# An antibody Fv against a Rhizobium DUF1905 protein

The target is a DUF1905 domain-containing protein from Rhizobium. Its binding site combines a glycine-rich loop, a strand surface with exposed hydrophobic side chains, and the start of a basic helix.

Target sequence: MEFEAEIWKYEGPGGWHFVTVPGDIGFQIKAENGFDGPGWGMIKVRATVQGASVETSIFPDKTSGSYLLPLKASLRKAARLAAGDTIRVRLNIIA

Starting antibody Fv: VH: EVQLVESGGGLVQPGGSLRLSCAASGFTIEYNLIHWVRQAPGKGLEWVASINPFVEETSYADSVKGRFTISADTSKNTAYLQMNSLRAEDTAVYYCARAALYISLRGGNVKVDYWGQGTLVTVSS VL: DIQMTQSPSSLSASVGDRVTITCRASQSVNSRYFAWYQQKPGKAPKLLIYSASTLQSGVPSRFSGSRSGTDFTLTISSLQPEDFATYYCQQINTESRLTFGQGTKVELK

Modelled complex:
Amino acid sequence: MEFEAEIWKYEGPGGWHFVTVPGDIGFQIKAENGFDGPGWGMIKVRATVQGASVETSIFPDKTSGSYLLPLKASLRKAARLAAGDTIRVRLNIIA
Amino acid sequence: EVQLVESGGGLVQPGGSLRLSCAASGFTIEYNLIHWVRQAPGKGLEWVASINPFVEETSYADSVKGRFTISADTSKNTAYLQMNSLRAEDTAVYYCARAALYISLRGGNVKVDYWGQGTLVTVSS
Amino acid sequence: DIQMTQSPSSLSASVGDRVTITCRASQSVNSRYFAWYQQKPGKAPKLLIYSASTLQSGVPSRFSGSRSGTDFTLTISSLQPEDFATYYCQQINTESRLTFGQGTKVELK
């Protein structure tokens, strides 16, 4: 699954930087993989940004009705990414 | 039960180094902010450093920036504080503490609800 | 960084007294990230109140917190023998930087 999204910084502790998965892609992910089990509803993914891949999780987001993809500090530094940048993301669901 | 156990404190000379460990049990550090907070003898609480282990984001008090490094090993459920270039004013009991990040993302509140027992670091000639 | 100034620095009180401790932030802080702690000698701090006014589980209802502008207040409605301790306010900001007040020691009169 591929999309473009803008990086935004969470207004709260933790130093989180996210992209929001577009609604149509988020709906497909939820329909195929998502559920409310005993966990937090996170889904393990491999995210590829600018040719770099990382294993991480996407978090369900009530505000968008979709998922948030967190961007690790090491990825943002290596790829010179900041809040406000638009990036192309490839997601592969791992489990 | 949630527990945090600090270790690695001791006596060290100025300019020396120590590595503190914060071993967690009863929860996974990956989804929590982990803080180091210190208290010099007879003094108040002073924040030292924090880590979000999930994304490896760190923050440091100005008094330790460049000398101390916070890190986490989620496979060992343990956070660390590497302290280099130690000074007499770094003498304190060092606590580790947690705050749940997931609650914060879901519109919950960030609260530092569990603290370890502390480990003493003494920097003296 | 945000400075947190507590007043008073210490106070003496009797069992049954109403005690009020004020914490002034040097700039606006988010109530969601403001907390009060109790610390007894030789012990780690204990969370009393989070989100400025929400009581932590297991904390007696005689403790309460409130806010007016940049002033946050901890109130003990009727002081008990176990409440003689040092109290700290604390905030965390969007850069994950914590600031504690300098502490208020509550002593038996």

Binder residues are marked heavy or light, and numbering is sequential along each chain. All structures and binding changes here are a computational model's predictions, not experimental observations. Each variant is compared with the parent sequence, the best design so far, and its swaps carry forward only where stated.

## The heavy-chain loops around target Trp16

Q: Is heavy L33E+F54Y+Y102D+R106G better, worse or the same as the parent sequence? Heavy Phe54 lies against target Trp16, Ser57, Phe59 and Pro70, and its backbone hydrogen-bonds to Lys72. Heavy Tyr102 rests on target Trp40, which heavy Arg106 grazes, and heavy Leu33 brushes target Pro13 and Gly14.

A: Worse, by prediction. The pose shifts, with heavy Tyr54 hydrogen-bonding to target Thr56 and the Pro70 backbone, and heavy Glu33 to the target Gly14 backbone. Heavy Asp102 finds no partner, and heavy Val55 loses its backbone bond to target Ala73. The losses may outweigh the new bonds, but no single swap can be blamed.

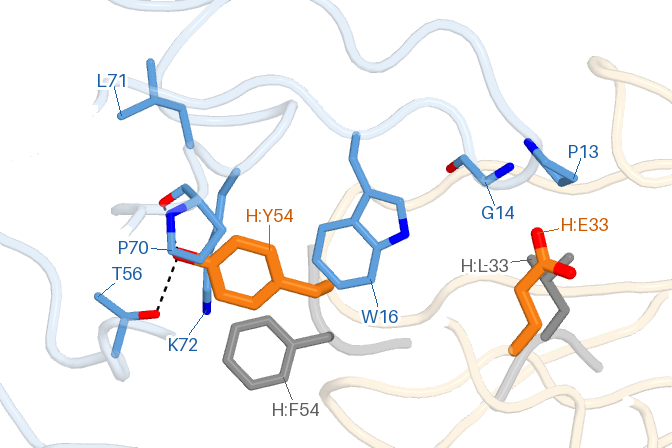
Heavy F54Y+L33E near target Gly14, Trp16, Thr56 and Pro70, with old side chains gray, new ones orange and target residues blue. The close-ups each come from a single predicted structure, whose polar contacts are dashed; some don't hold up in repeat predictions, and the text doesn't count them.

Q: Does heavy E57S improve affinity? The glutamate touches target Gly15 and Ala73 and forms a salt bridge with Arg76.

A: No, predicted affinity drops. Heavy Ser57 hydrogen-bonds to the target Gly14 backbone, but a short, neutral side chain probably cannot make up for the lost charge pair with the helix.

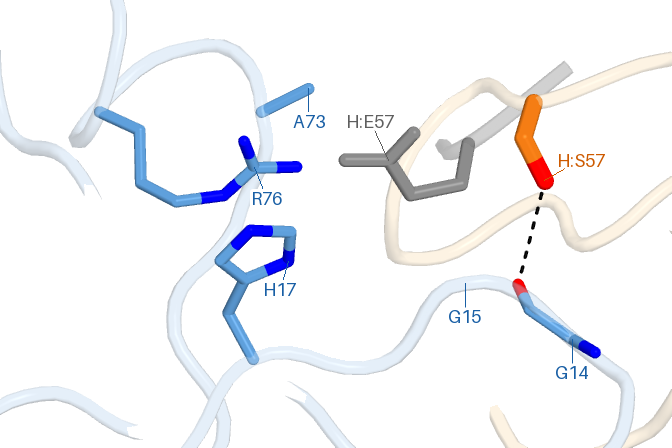
Heavy E57S with target Gly14, Gly15, Ala73 and Arg76.

Q: Should I prioritize heavy L105V? The leucine nestles among target Tyr10, Trp16, Phe18 and Phe59.

A: No, deprioritize it; modelled binding falls. Heavy Val105 makes no lasting contact. Though still hydrophobic, valine is shorter and probably cannot reach this aromatic cluster.

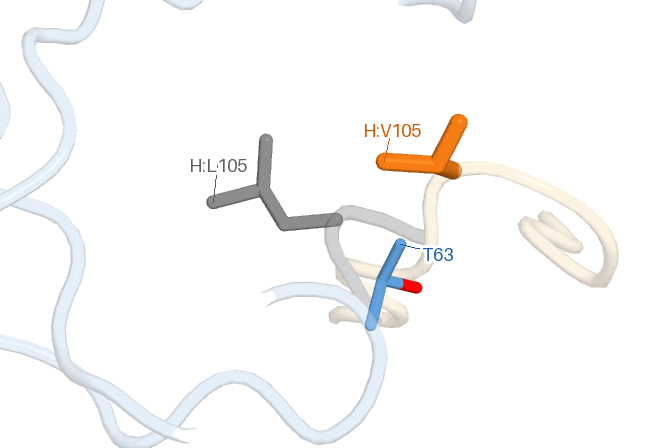
Heavy L105V with target Thr63, the old binder laid onto the new pose.

Q: If heavy F54W were the only difference, would binding stay the same? The phenylalanine sits among target Trp16, Ser57, Phe59 and Pro70.

A: No, it is expected to decrease. Heavy Trp54 keeps those neighbours, reaches target Met42 and hydrogen-bonds to Thr56, so the contacts do not explain the loss. The bulkier ring may fit less comfortably.

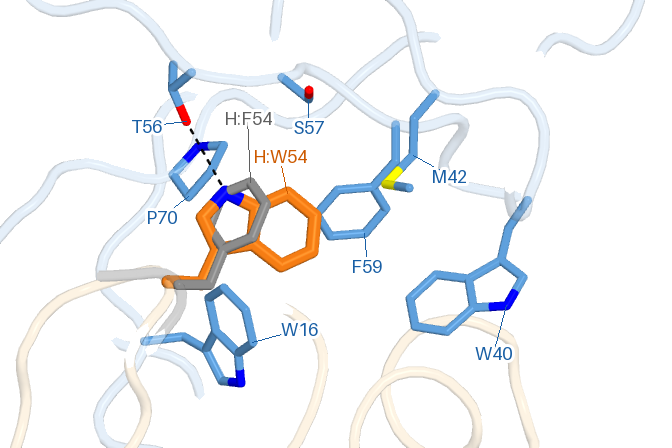
Heavy F54W with target Trp16, Met42, Thr56, Phe59 and Pro70.

Q: How does heavy N52D+F54L+Y102E+L105D compare with the parent sequence? Heavy Asn52 hydrogen-bonds to the target Gly14 backbone and touches Trp16. Heavy Phe54 and Leu105 both meet target Trp16 and Phe59, while heavy Tyr102 meets target Trp40.

A: Far worse in the prediction, with no reliable bound arrangement. Placing several carboxylates against a backbone and aromatic rings is probably costly, because they must shed water without gaining an opposite charge.

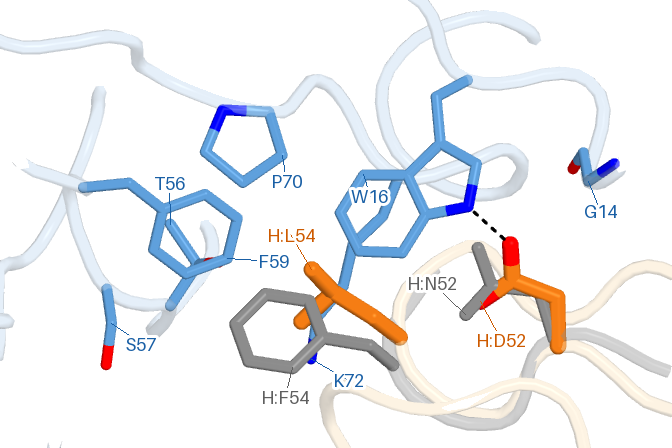
Heavy F54L+N52D with target Gly14, Trp16, Phe59 and Pro70.

## Both chains at the glycine-rich loop

Q: Could you tell me whether heavy F54Q+V110P with light Y33L+N93V improves affinity? Heavy Phe54 adjoins target Trp16, Phe59 and Pro70. Heavy Val110 and light Tyr33 press against target Pro13, which light Asn93 skims.

A: No, computed affinity drops sharply. Heavy Gln54 hydrogen-bonds to target Thr56 but leaves Pro70. Heavy Pro110 still meets target Pro13, whereas neither new light residue holds a contact. Losing aromatic rings against both target prolines is a plausible cause.

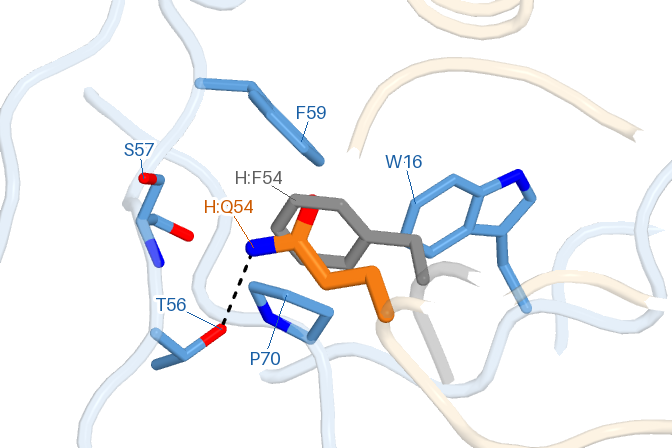
Heavy F54Q with target Trp16, Thr56, Phe59 and Pro70.

Q: Is heavy N52H worth prioritizing? The asparagine bonds to the target Gly14 backbone, right beside Trp16.

A: No; predicted binding falls steeply, and no dependable pose emerges. Histidine can form hydrogen bonds too, but its ring probably lacks the size and geometry this spot requires.

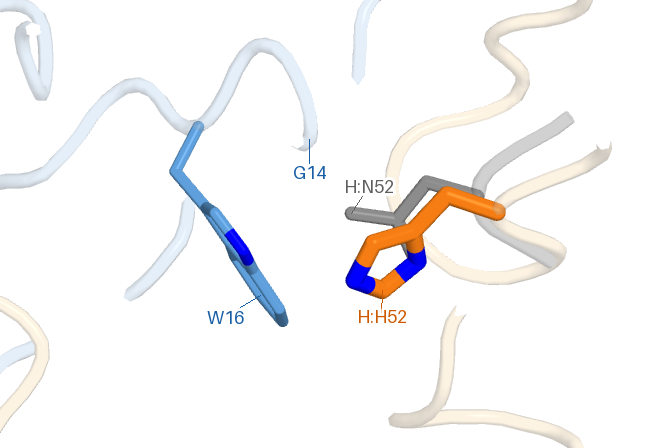
Heavy N52H with target Gly14 and Trp16.

Q: With light T94S as the only swap, would binding remain the same? The threonine lies against target Glu11 and Gly12.

A: Yes, it is predicted to stay about the same. Light Ser94 still touches target Glu11, and its backbone bonds to Lys9, suggesting that the lost methyl group matters little. The parent sequence is unchanged.

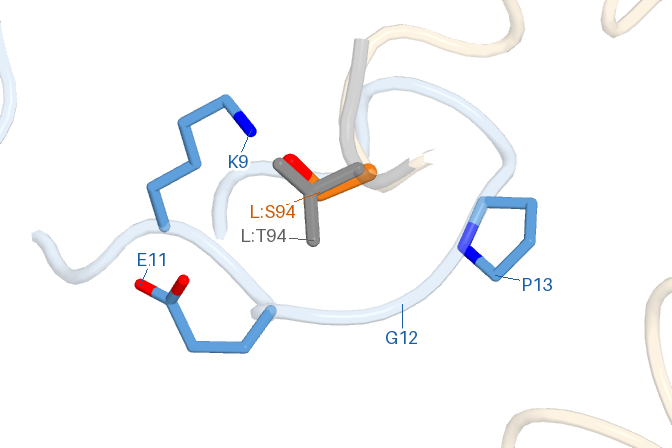
Light T94S with target Lys9, Glu11, Gly12 and Pro13.

## Heavy CDR-H2 and its neighbours, between loop and helix

Q: Is heavy V55T better, worse or the same? The valine touches target Trp16 and Lys72 and shares a backbone hydrogen bond with Ala73.

A: Better, by prediction, and this variant becomes the parent sequence. Heavy Thr55 lies against target Gly15 and Trp16 and hydrogen-bonds to the Gly14 backbone. Threonine keeps valine's branched shape while adding a hydroxyl, which probably suits the exposed backbone of a glycine-rich loop.

The pose also shifts, which may contribute. Heavy Glu30 gains a salt bridge with target Lys72, and heavy Tyr31 bonds to target Thr56 and the Ser57 backbone. Meanwhile heavy Glu57 loses its bridge to target Arg76, and heavy Phe54 leaves target Phe59.

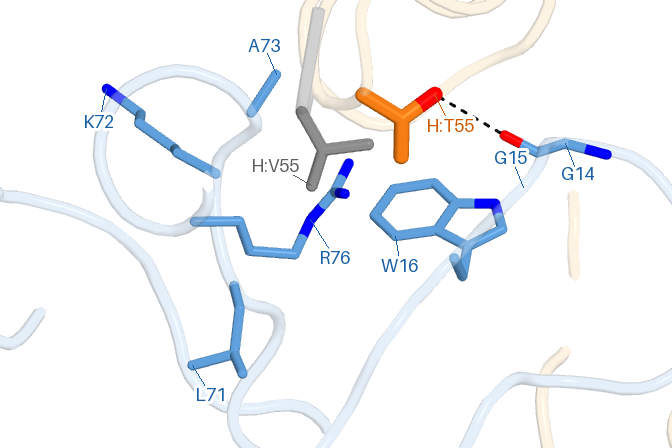
Heavy V55T with target Gly14, Gly15, Trp16, Lys72 and Ala73.

Q: Does heavy Y31F+F54Y+G107Y with light T94S improve affinity? Besides its hydrogen bonds, heavy Tyr31 touches target Trp16, Met42 and Phe59. Heavy Phe54 now meets target Trp16, Pro70, Leu71 and Lys72. Heavy Gly107 has no stable partner, and light Thr94 only skims the glycine-rich loop.

A: Yes, predicted affinity improves, and all four swaps carry forward. Heavy Tyr54 keeps the ring contacts and adds hydrogen bonds to target Thr56 and the Pro70 backbone. Heavy Phe31 gives up its hydrogen bonds but stays against target Trp16, Ser57 and Phe59, while heavy Tyr107 and light Ser94 make little or no contact. The hydroxyl of heavy Tyr54 is a plausible contributor, but it is not isolated, and the same swap was part of the first, weaker variant.

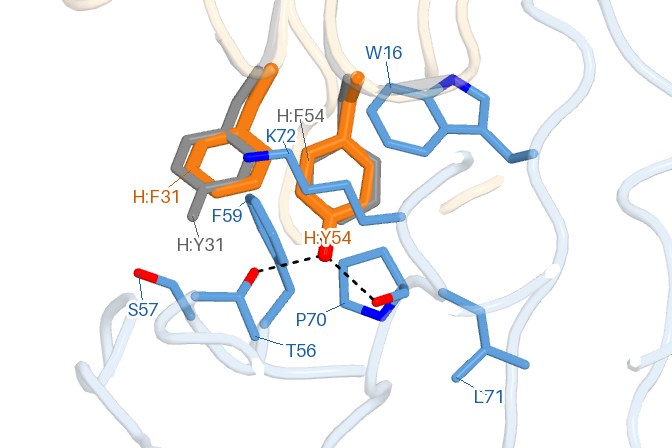
Heavy F54Y+Y31F with target Trp16, Thr56, Ser57, Phe59 and Pro70.

Q: Should I prioritize heavy T58I? The threonine has no persistent contact with the target.

A: Yes; computed binding rises, and the swap joins the parent sequence. Heavy Ile58 has no lasting contact either, so contacts do not explain the gain. It might help support the shape of CDR-H2.

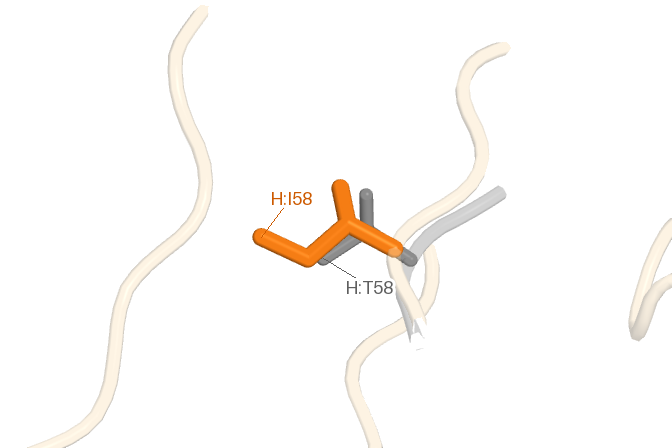
Heavy T58I, with no target residue close enough to be drawn.

Q: Would binding stay the same with heavy N52S+T55V and light N93A+S94N? Heavy Asn52 and Thr55 both bond to the target Gly14 backbone and touch Trp16. Light Asn93 and Ser94 graze target Pro13.

A: No, it is expected to decrease greatly, and the model settles on no trustworthy pose. Valine lacks a hydroxyl and serine has less reach than asparagine, so the hold on target Gly14 is probably lost, though the light swaps may also matter.

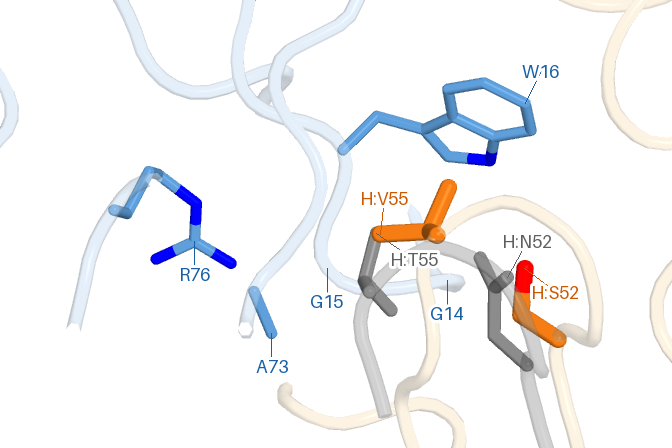
Heavy T55V+N52S with target Gly14, Gly15, Trp16 and Arg76.

Q: Is heavy N52L+Y54F+T55S+L105S better, worse or the same? Heavy Asn52 and Thr55 bond to target Gly14, and heavy Tyr54 to target Thr56, Pro70 and Ala73. Heavy Leu105 no longer has a stable contact in this parent sequence.

A: Far worse, as modelled. Heavy Leu52 and Phe54 still touch target Trp16, but those hydrogen bonds are gone, and heavy Ser55 and Ser105 only brush the target. Salt bridges from heavy Glu30 to target Lys72 and heavy Glu56 to target Lys77 also disappear. Nonpolar contact alone seems unable to replace this polar network.

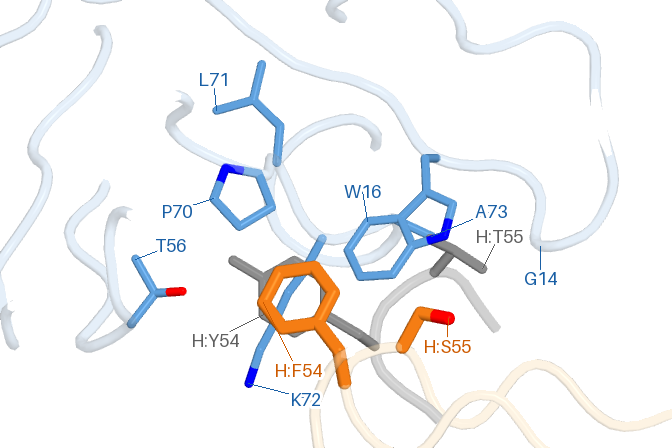
Heavy Y54F+T55S with target Gly14, Trp16, Thr56, Pro70 and Ala73.

## The strand surface and target Gly14

Q: Does affinity improve with heavy F31W+Y54F+L105D and light S94F? Heavy Phe31 covers target Trp16, Ser57 and Phe59, and heavy Tyr54 bonds to target Thr56, Pro70 and Ala73. Heavy Leu105 and light Ser94 make little or no contact.

A: No, predicted affinity drops a long way. Heavy Trp31 keeps the same neighbours, while heavy Asp105 and light Phe94 merely graze the target. Heavy Phe54 loses the hydrogen bonds, and heavy Glu30 its bridge to target Lys72. These polar losses may explain the drop, although added bulk or charge could contribute.

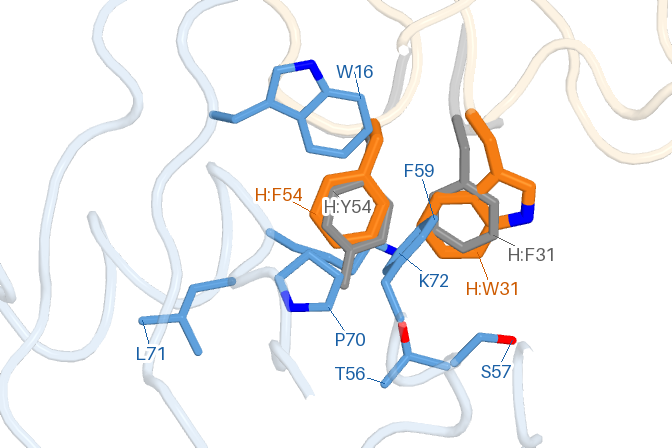
Heavy Y54F+F31W with target Trp16, Thr56, Ser57, Phe59 and Pro70.

Q: Does heavy N52D deserve priority? The asparagine still bonds to the target Gly14 backbone and rests against Trp16.

A: No; computed binding falls sharply, leaving no credible pose. Aspartate has nearly the same shape, but it is charged and lacks the amide's hydrogen-bond donor. This suggests that the position needs a neutral donor of just the asparagine's size.

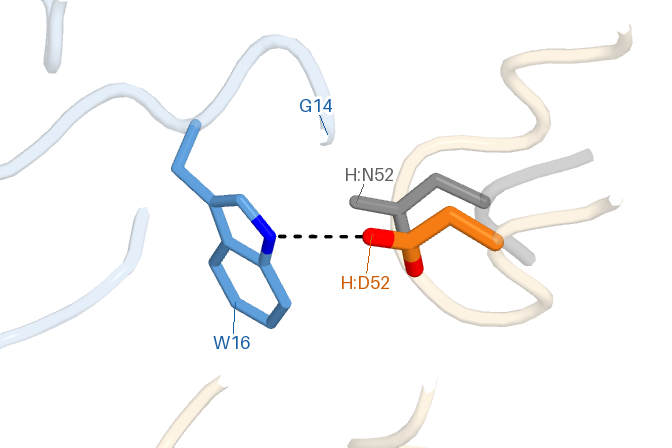
Heavy N52D with target Gly14 and Trp16.

Q: If heavy Y54F+E57S+K111R and light S94T were the only differences, would binding remain the same? The heavy Tyr54 side chain bonds to target Thr56 and Pro70, and heavy Glu57 now bonds to the target Gly14 backbone. Heavy Lys111 holds no contact, and light Ser94 skims the glycine-rich loop.

A: No, a large decrease is predicted. Heavy Phe54 keeps its neighbours and its backbone bond to target Ala73 but lacks the hydroxyl's bonds, and heavy Ser57 only brushes the loop. Heavy Arg111 and light Thr94 remain peripheral. The lost CDR-H2 hydrogen bonds are the likeliest cause, though their shares cannot be separated.

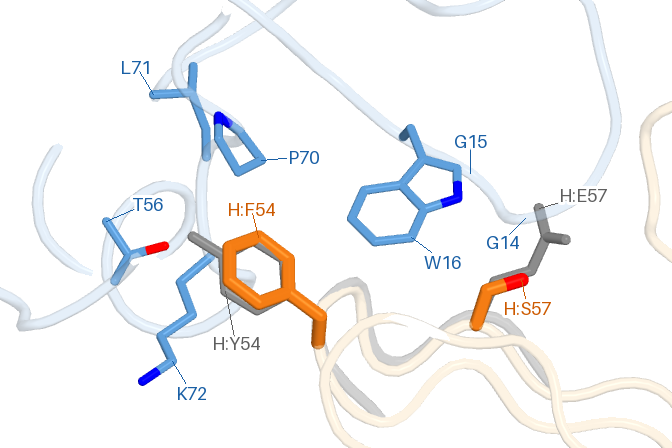
Heavy Y54F+E57S with target Gly14, Gly15, Trp16, Thr56 and Pro70.

## The whole interface

The best design carries heavy Y31F+F54Y+V55T+T58I+G107Y and light T94S. It is predicted to bind far better than the start, with a confidently modelled interface.

Final sequence: VH: EVQLVESGGGLVQPGGSLRLSCAASGFTIEFNLIHWVRQAPGKGLEWVASINPYTEEISYADSVKGRFTISADTSKNTAYLQMNSLRAEDTAVYYCARAALYISLRYGNVKVDYWGQGTLVTVSS VL: DIQMTQSPSSLSASVGDRVTITCRASQSVNSRYFAWYQQKPGKAPKLLIYSASTLQSGVPSRFSGSRSGTDFTLTISSLQPEDFATYYCQQINSESRLTFGQGTKVELK

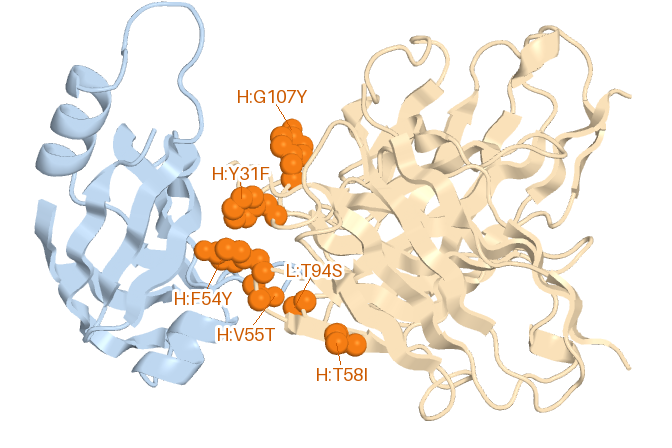
The final complex, with the target pale blue, the binder pale orange and side chains that differ from the start as orange spheres.

The predictions favor a binder that hydrogen-bonds to the target Gly14 backbone while surrounding Trp16. Single swaps support asparagine at heavy 52 and threonine at heavy 55, and heavy Glu57 and light Ser96 bond to the same backbone. At heavy 54 they favor tyrosine in the final pose, with its ring against target Trp16 and Pro70 and its hydroxyl reaching Thr56, although that evidence comes from combined swaps.

Around this core, hydrophobic heavy Phe31, Leu101 and Ile103 cover target Phe59, while heavy Val110, light Tyr33 and light Ile92 enclose target Pro13. Acidic heavy Glu30 and Glu56 pair with target Lys72 and Lys77. Isoleucine is favored at heavy 58 for reasons the contacts do not reveal, and light 94 accepts serine or threonine.

The predictions argue against charge or extra bulk at heavy 52, tryptophan at heavy 54, serine at heavy 57, and shortening heavy Leu105 while it occupies the aromatic cluster. Variants without a ring at heavy 54 also fare poorly, always alongside other swaps.